The target is a protein from Rickettsia, annotated as containing an AsnC/Lrp transcription regulator ligand binding domain, and the sequence used here may be just one domain of it. The site is mostly helical, with a few loop residues, and mixes aromatic and aliphatic side chains with polar and charged ones.

Target sequence: MKKKENEQIYKTAFQGLSYIVIRFKKIDFDIILPFIKKFINLDKSCVHIYTDSFLVNIAIMIPELREKVIPFLKKTKSPYLKEIQALNH

The binder is a nanobody, numbered sequentially along its chain rather than by an antibody scheme.

Starting sequence: QVQLVESGGGLVQAGDSLRLSCAASGRTGSLRYMGWFRQAPGKERERVASIVLSSGTTDYADSVKGRFTISRDNAKRTLYLQMNTLKPEDTAVYYCAALDIRLNDYWGQGTQVTVSS

Predicted starting complex, target first:
């Protein structure tokens, strides 16, 4: 029961943050960084996919943050990493 | 606005092969990922395989690597899971899932796969 509630809370948080990134094309990376670090090490869970997808949204929508995001995409072993790196070149 | 419908589950013997299909309909243009998840009785749902729709890049859980293959047919908007060398521990309800760019997820109804020894 409590595991399921925690997963839903994490999903909702990433959905809200992704809405802000997509809609406003801005986010304070330093403020969200502890949140990213907390969830990026949760291997083998659905939360990993939400974390990766949120980081991909930042990298696509906010070019000035792309270089800050790439190390985290490497940690998530993001299947989008090559695509995002190509946008820099 | 995306509907996913699985098919192809059933009862098979250990060592057999089975192919699952997932038909996607609706507004599929904003989808970022598709994949297969499974849930055995008393266990949490786990990712089995996923595919990035833009690049075709696939990823697999360690427990199925070398035995399962995810693929898709863009023209038919269908996702497949080819399951070879099935084991009793593969017994589960298998779900097709998709994730869009806004992190909305979509799930099928699930299809039962039962592997007897």
């Amino acid at each position: 029961m409590k595991k399921k509630e925690n997963e839903q809370i994490y999903k909702t948080a990433f959905q809200g943050l992704s809405y802000i990134v997509i809609r406003f094309k801005k986010i304070d990376f330093d403020i969200i960084l502890p949140f990213i670090k907390k969830f990026i090490n949760l291997d083998k869970s659905c939360v990993h996919i939400y974390t990766d997808s949120f980081l991909v949204n930042i990298a696509i929508m906010i070019p000035e943050l792309r270089e800050k995001v790439i190390p985290f995409l490497k940690k998530t072993k993001s299947p989008y990493l090559k695509e995002i790196q190509a946008l820099n070149h | 606005q995306v509907q996913l419908v699985e098919s192809g589950g059933g009862l098979v013997q250990a060592g057999d092969s089975l192919r699952l299909s997932c038909a996607a309909s609706g507004r599929t243009g904003s989808l970022r990922y598709m994949g297969w998840f499974r849930q055995a009785p008393g266990k949490e749902r786990e990712r089995v395989a996923s595919i990035v729709l833009s690049s075709g890049t696939t990823d697999y859980a360690d427990s199925v690597k070398g035995r399962f293959t995810i693929s898709r047919d863009n023209a038919k908007r269908t996702l497949y899971l080819q399951m070879n060398t099935l084991k009793p521990e593969d017994t589960a309800v298998y779900y097709c899932a998709a994730l869009d760019i806004r992190l909305n997820d979509y799930w099928g109804q699930g299809t039962q796969v039962t592997v007897s020894s």

All structures and binding effects here are model predictions, not experimental findings.

## Step 1: R102F

The binder's Arg102, in CDR3, only grazes the target's Gln15, Tyr19 and Ile22. The predicted call on R102F is that it enhances binding.

Phe102 packs against Tyr19 and Ile22, a hydrophobic patch that probably suits a ring better than a charge. The edit carries forward.

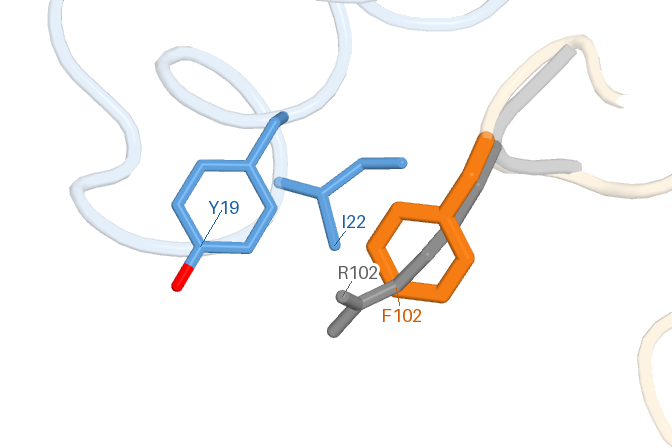
R102F beside Tyr19 and Ile22, with the old side chain gray, the new one orange and target residues blue. These views use one predicted model apiece and draw its polar contacts as dashes; the description keeps to bonds found in a majority of the models.

## Step 2: Y33N and D105Q

The binder's Tyr33, in CDR1, hydrogen-bonds to the target's Asp52 and rests on Pro79 and Tyr80. Its Asp105, in CDR3, forms a salt bridge with the target's Lys11 and a hydrogen bond with Tyr50. After both edits, the binder is predicted to hold on about as tightly as the best design so far.

Asn33 hardly reaches Tyr80, and Gln105 keeps only the hydrogen bond. The binder's Arg32 gains a bond to the backbone of the target's Ser53, which may offset these losses. Neither edit is kept.

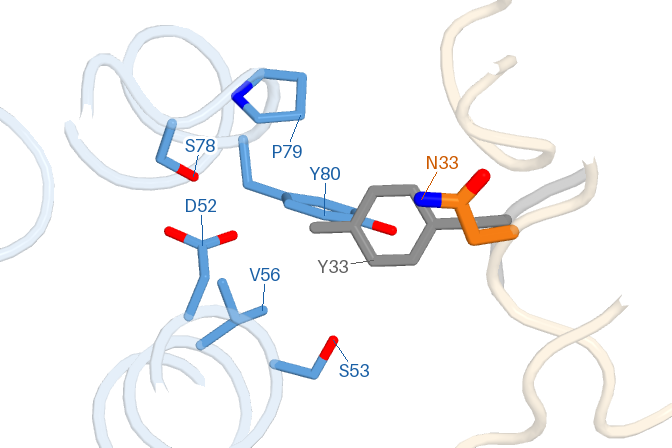
Y33N near the target's Asp52, Pro79 and Tyr80.

## Step 3: R32Y

The binder's Arg32, in CDR1, hydrogen-bonds to the target's Asn57 and lies against Tyr80. The R32Y variant is predicted to perform far worse than the best design so far.

No reliable pose emerges, so there are no new contacts to read. A rigid ring may be unable to copy arginine's reach. Arg32 stays.

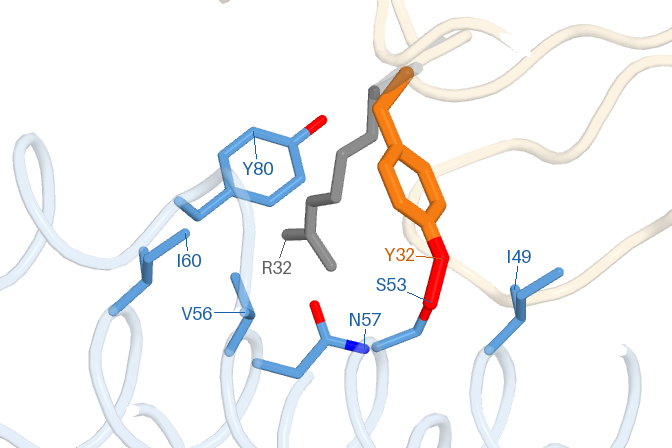
R32Y with the target's Ser53, Asn57 and Tyr80.

## Step 4: R32H

Histidine now replaces the same arginine, the partner of the target's Asn57 and Tyr80. The model estimates that R32H diminishes binding.

The pose is again uncertain. Histidine can donate a hydrogen bond, but it may be too short to do so here. The edit is dropped.

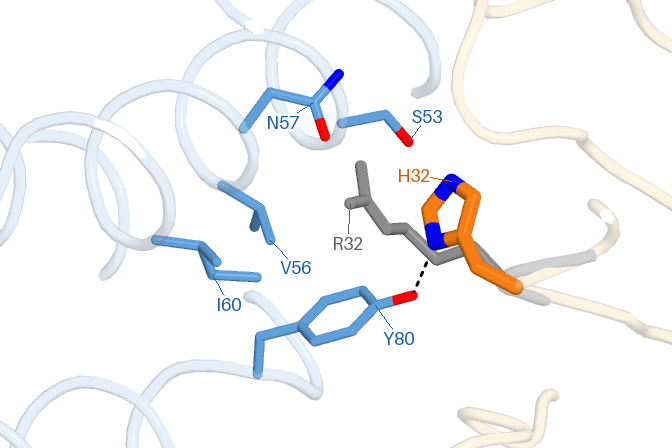
R32H among the target's Ser53, Asn57 and Tyr80.

## Step 5: R32L

R32L offers a purely hydrophobic side chain where Arg32 meets the target's Asn57 and Tyr80. The variant is expected to bind far worse.

The model cannot place it with confidence. Leucine has no polar tip for Asn57, and together these substitutions suggest that the position needs both length and hydrogen bonding. Arg32 remains.

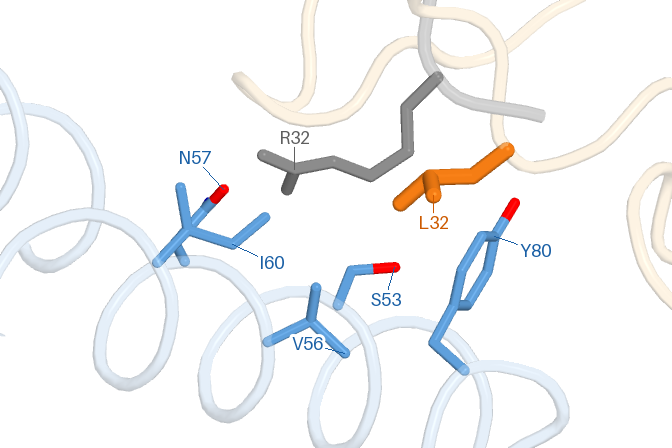
R32L near the target's Asn57, Ile60 and Tyr80.

## Step 6: R32H and V52M

R32H returns alongside an edit to the binder's Val52, a CDR2 residue that sits on the target's Pro79 and Tyr80. The pair is predicted to reduce binding.

There is no dependable pose. R32H alone also falls short, so all we learn of methionine is that it does not rescue it. Both are discarded.

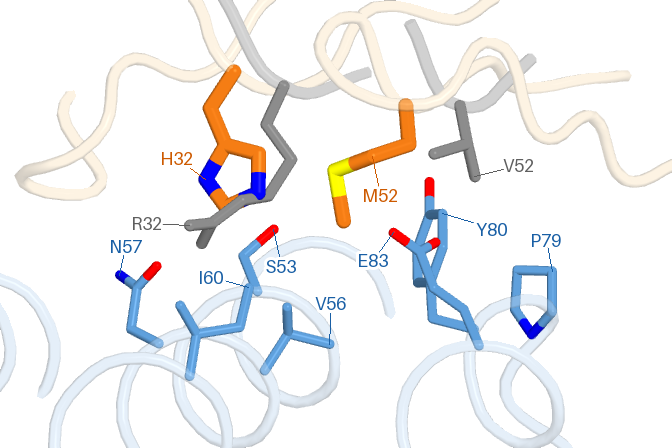
R32H and V52M with the target's Asn57, Pro79 and Tyr80.

## Step 7: Y33R and I101R

The binder's Tyr33 contacts the target's Asp52, Pro79 and Tyr80. Its Ile101, in CDR3, packs on Ile22 and bonds to Asn57 through its own backbone. With both turned to arginine, the predicted grip is tighter than that of the best design so far.

Arg33 forms a salt bridge with Asp52, hydrogen-bonds to Ser53 and packs on Ile49 and Pro79, while Arg101 keeps isoleucine's contacts. The binder's framework also gains packing on the target's Cys46 and Ile49. The salt bridge is a plausible cause, but this step cannot separate the edits. Both carry forward.

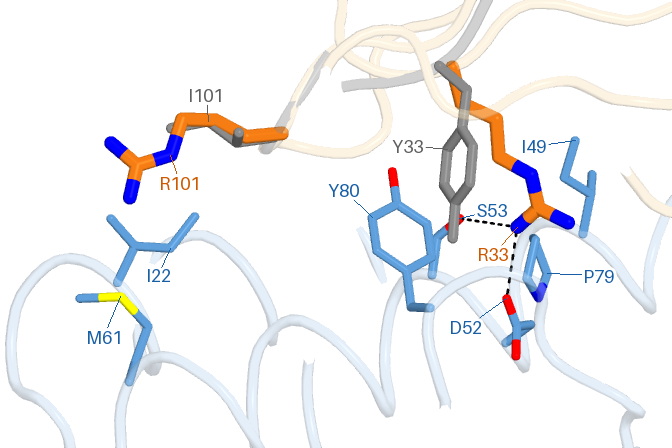
Y33R and I101R with the target's Ile22, Ile49, Asp52 and Ser53.

## Step 8: S50K and S55A

Two CDR2 serines change: the binder's Ser50 brushes the target's Ile49, and its Ser55 brushes Glu83. In the model, this variant performs far worse than the best design so far.

No trustworthy pose is found. A long, charged lysine may fit poorly beside Ile49, though neither edit is tested alone. Both serines stay.

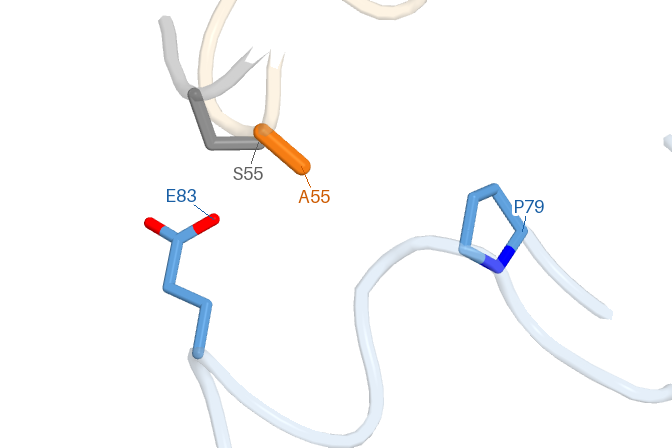
S55A near the target's Pro79 and Glu83.

## Step 9: L99W

The binder's Leu99, in CDR3, packs against the target's Tyr50. The model estimates that L99W boosts binding.

Trp99 covers Ile49 as well as Tyr50 and adds a hydrogen bond to Tyr50. Its broad ring, with one polar nitrogen, seems well matched to this surface. The edit carries forward.

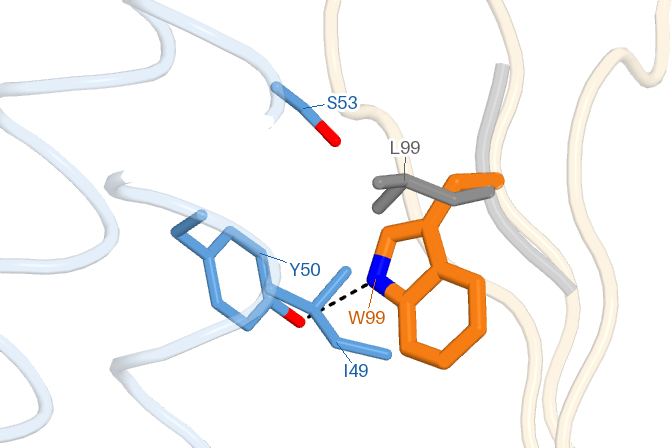
L99W beside the target's Ile49 and Tyr50.

## Step 10: R32H and D105I

The binder's Arg32 now bonds to the target's Asn57 and the Ser53 backbone, while its Asp105 pairs with Lys11 and bonds to Tyr50. The double variant is expected to bind far worse.

His32 contacts Tyr80 instead, and Ile105 packs on Lys11 and Tyr50 with no polar bonds. Losing polar contacts at both positions probably explains the drop, though isoleucine's share is unclear. Neither edit is kept.

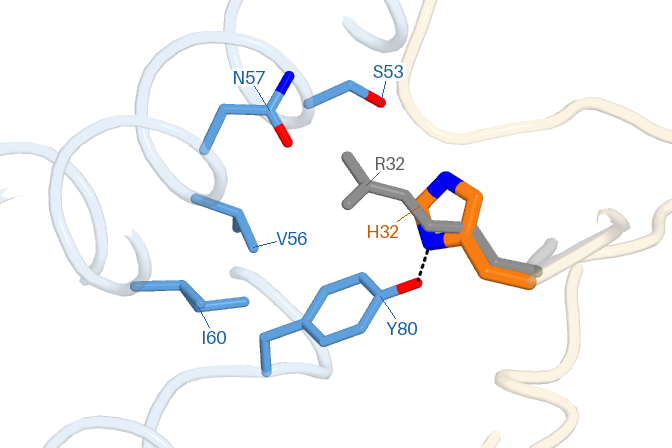
R32H with the target's Ser53, Asn57 and Tyr80.

## Step 11: R33V and R101S

The binder's Arg33 bonds to the target's Asp52 and Ser53 and packs on Ile49, Pro79 and Tyr80. Its Arg101 touches Ile22 and Asn57. The predicted call on this pair is sharply reduced binding.

Val33 retains only Tyr80. Ser101 keeps the backbone bond to Asn57 but loses Ile22. Either shortening could contribute, and both arginines stay.

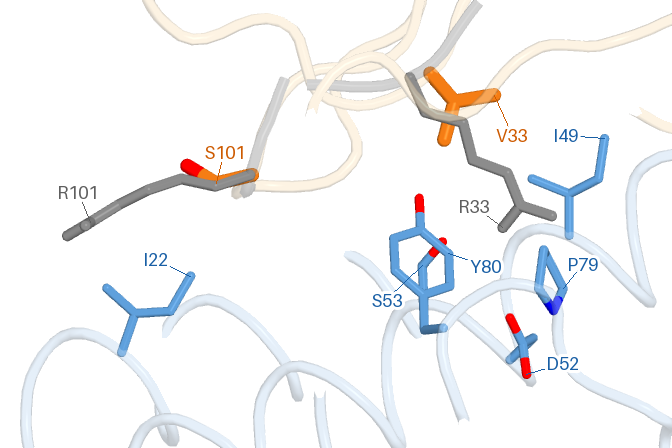
R33V and R101S near the target's Ile22, Asp52 and Tyr80.

## Step 12: N104P

The binder's Asn104, in CDR3, makes only glancing contact with the target's Gln15. After N104P, the modelled hold is far looser than that of the best design so far.

Pro104 packs on Tyr50, but the binder's Arg32 and Arg33 both lose their bonds to Ser53. Proline's constrained backbone may reshape the loop and shift the binder. The edit is dropped.

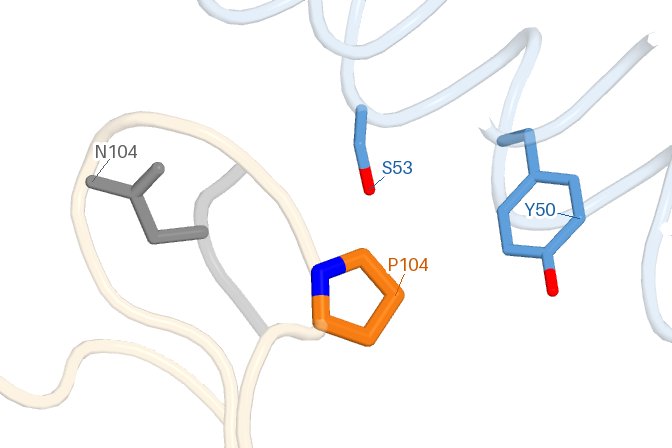
N104P near the target's Tyr50 and Ser53, with the old binder laid onto the new pose.

## Step 13: R33M

R33M alone changes the binder's partner for the target's Asp52, Ser53 and nearby hydrophobic residues. The variant is predicted to perform far worse than the best design so far.

Met33 packs only on Tyr80. Methionine is long and flexible too, so arginine's charged tip probably matters. Arg33 stays.

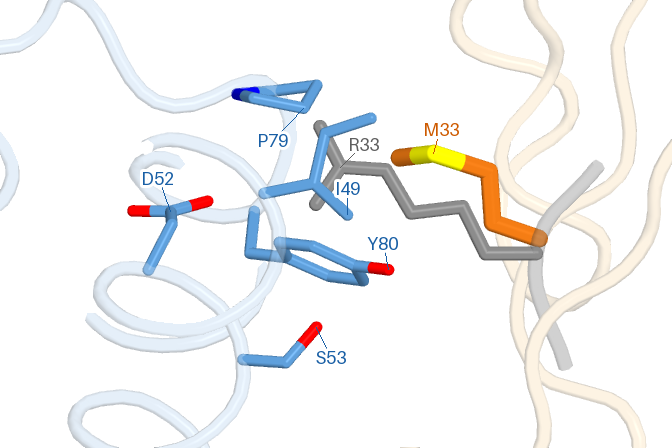
R33M with the target's Ile49, Asp52 and Tyr80.

## Step 14: R33A

R33A trims the same side chain, which spans the target's Ile49, Asp52 and Pro79, to a methyl group. The model estimates greatly diminished binding.

Ala33 scarcely meets Tyr80. The binder's Arg32 and Ser54 pick up contacts, but these apparently cannot replace the salt bridge and packing. The edit is discarded.

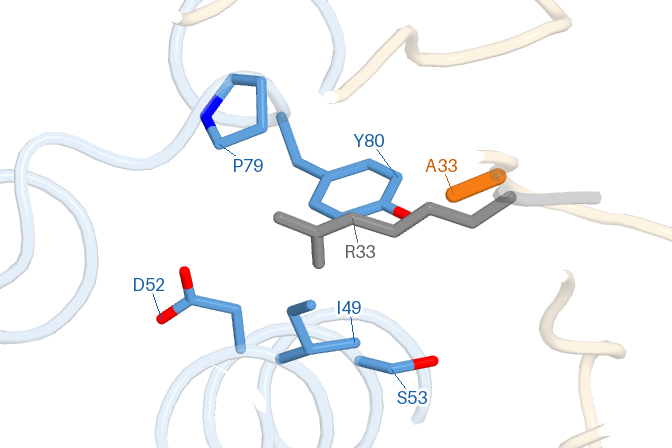
R33A near the target's Asp52, Ser53 and Tyr80.

## Step 15: R33H

R33H puts a polar ring where the binder's arginine pairs with the target's Asp52. This variant is expected to bind far worse.

His33 hydrogen-bonds to Tyr80 but not to Asp52. Shorter and usually neutral, histidine likely lacks both the reach and the charge. Arg33 remains.

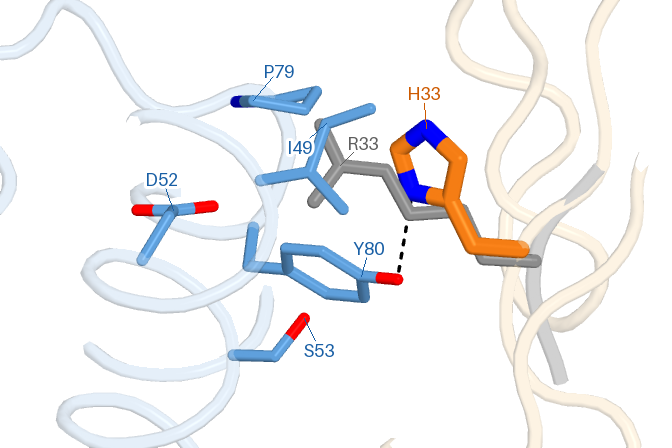
R33H among the target's Asp52, Pro79 and Tyr80.

## Step 16: S50N

The binder's Ser50 just skims the target's Ile49. S50N is predicted to reduce binding.

Asn50 skims it too, so its own contacts do not explain the result. Elsewhere, some contacts appear and others vanish, including the binder's Arg33 packing on Pro79. Extra bulk may disturb the neighbors, as it might with lysine. Serine stays.

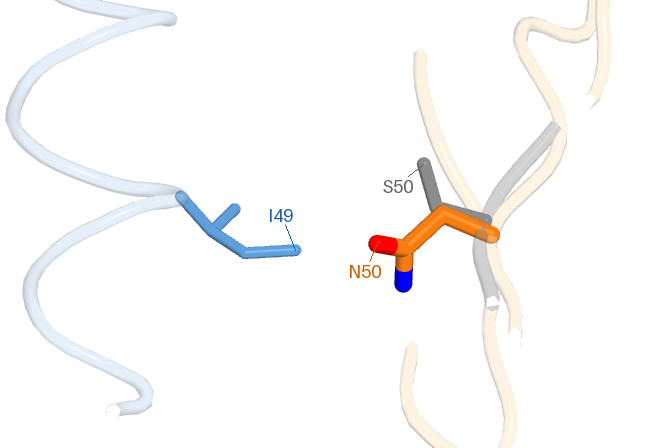
S50N beside the target's Ile49.

## Step 17: V52W

The binder's Val52 rests on the target's Pro79 and Tyr80. After V52W, the binder is predicted to hold on more loosely than the best design so far.

Trp52 packs on Ser53, Val56 and Tyr80, but both it and the binder's Arg33 lose Pro79. The large ring may crowd a spot that valine already fills. The edit is dropped.

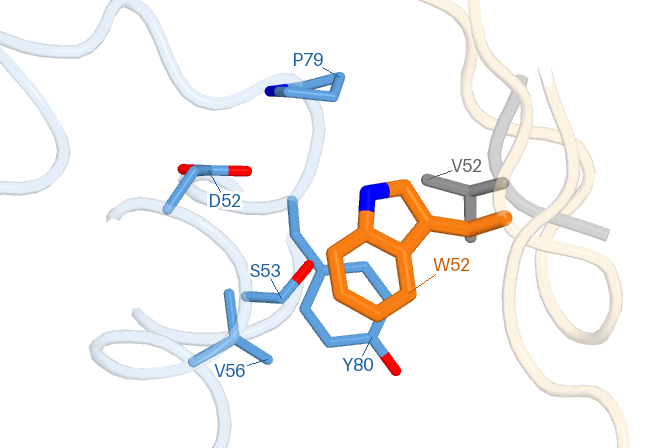
V52W with the target's Ser53, Val56, Pro79 and Tyr80.

## What this target wants

The best design overall comes from step 9 and carries Y33R, L99W, I101R and R102F. It has a confidently modelled interface and is predicted to bind far better than the start.

Final sequence: QVQLVESGGGLVQAGDSLRLSCAASGRTGSLRRMGWFRQAPGKERERVASIVLSSGTTDYADSVKGRFTISRDNAKRTLYLQMNTLKPEDTAVYYCAAWDRFLNDYWGQGTQVTVSS

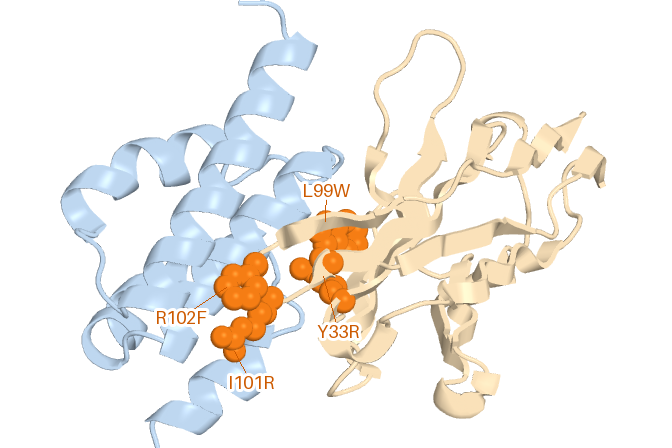
The final complex, with the target pale blue, the binder pale orange and side chains that differ from the start as orange spheres.

The predictions favor two arginines in CDR1: binder position 32 for the target's Ser53 and Asn57, and position 33 for Asp52 and the surrounding hydrophobic surface.

In CDR3, they favor aromatics, with Trp99 on the target's Ile49 and Tyr50, and Phe102 on Tyr19 and Ile22. The binder's Leu103, never edited, packs widely around the target's Phe14, Tyr50 and Phe54. Evidence is thinner for a long side chain at binder position 101 and a polar one at 105, since neither changes alone.

The framework contributes too, with the binder's Phe37 on the target's Cys46 and Ile49, and its Arg47 paired with Asp43. The predictions argue against replacing either CDR1 arginine, enlarging the binder's Ser50 or Val52, or putting proline at position 104.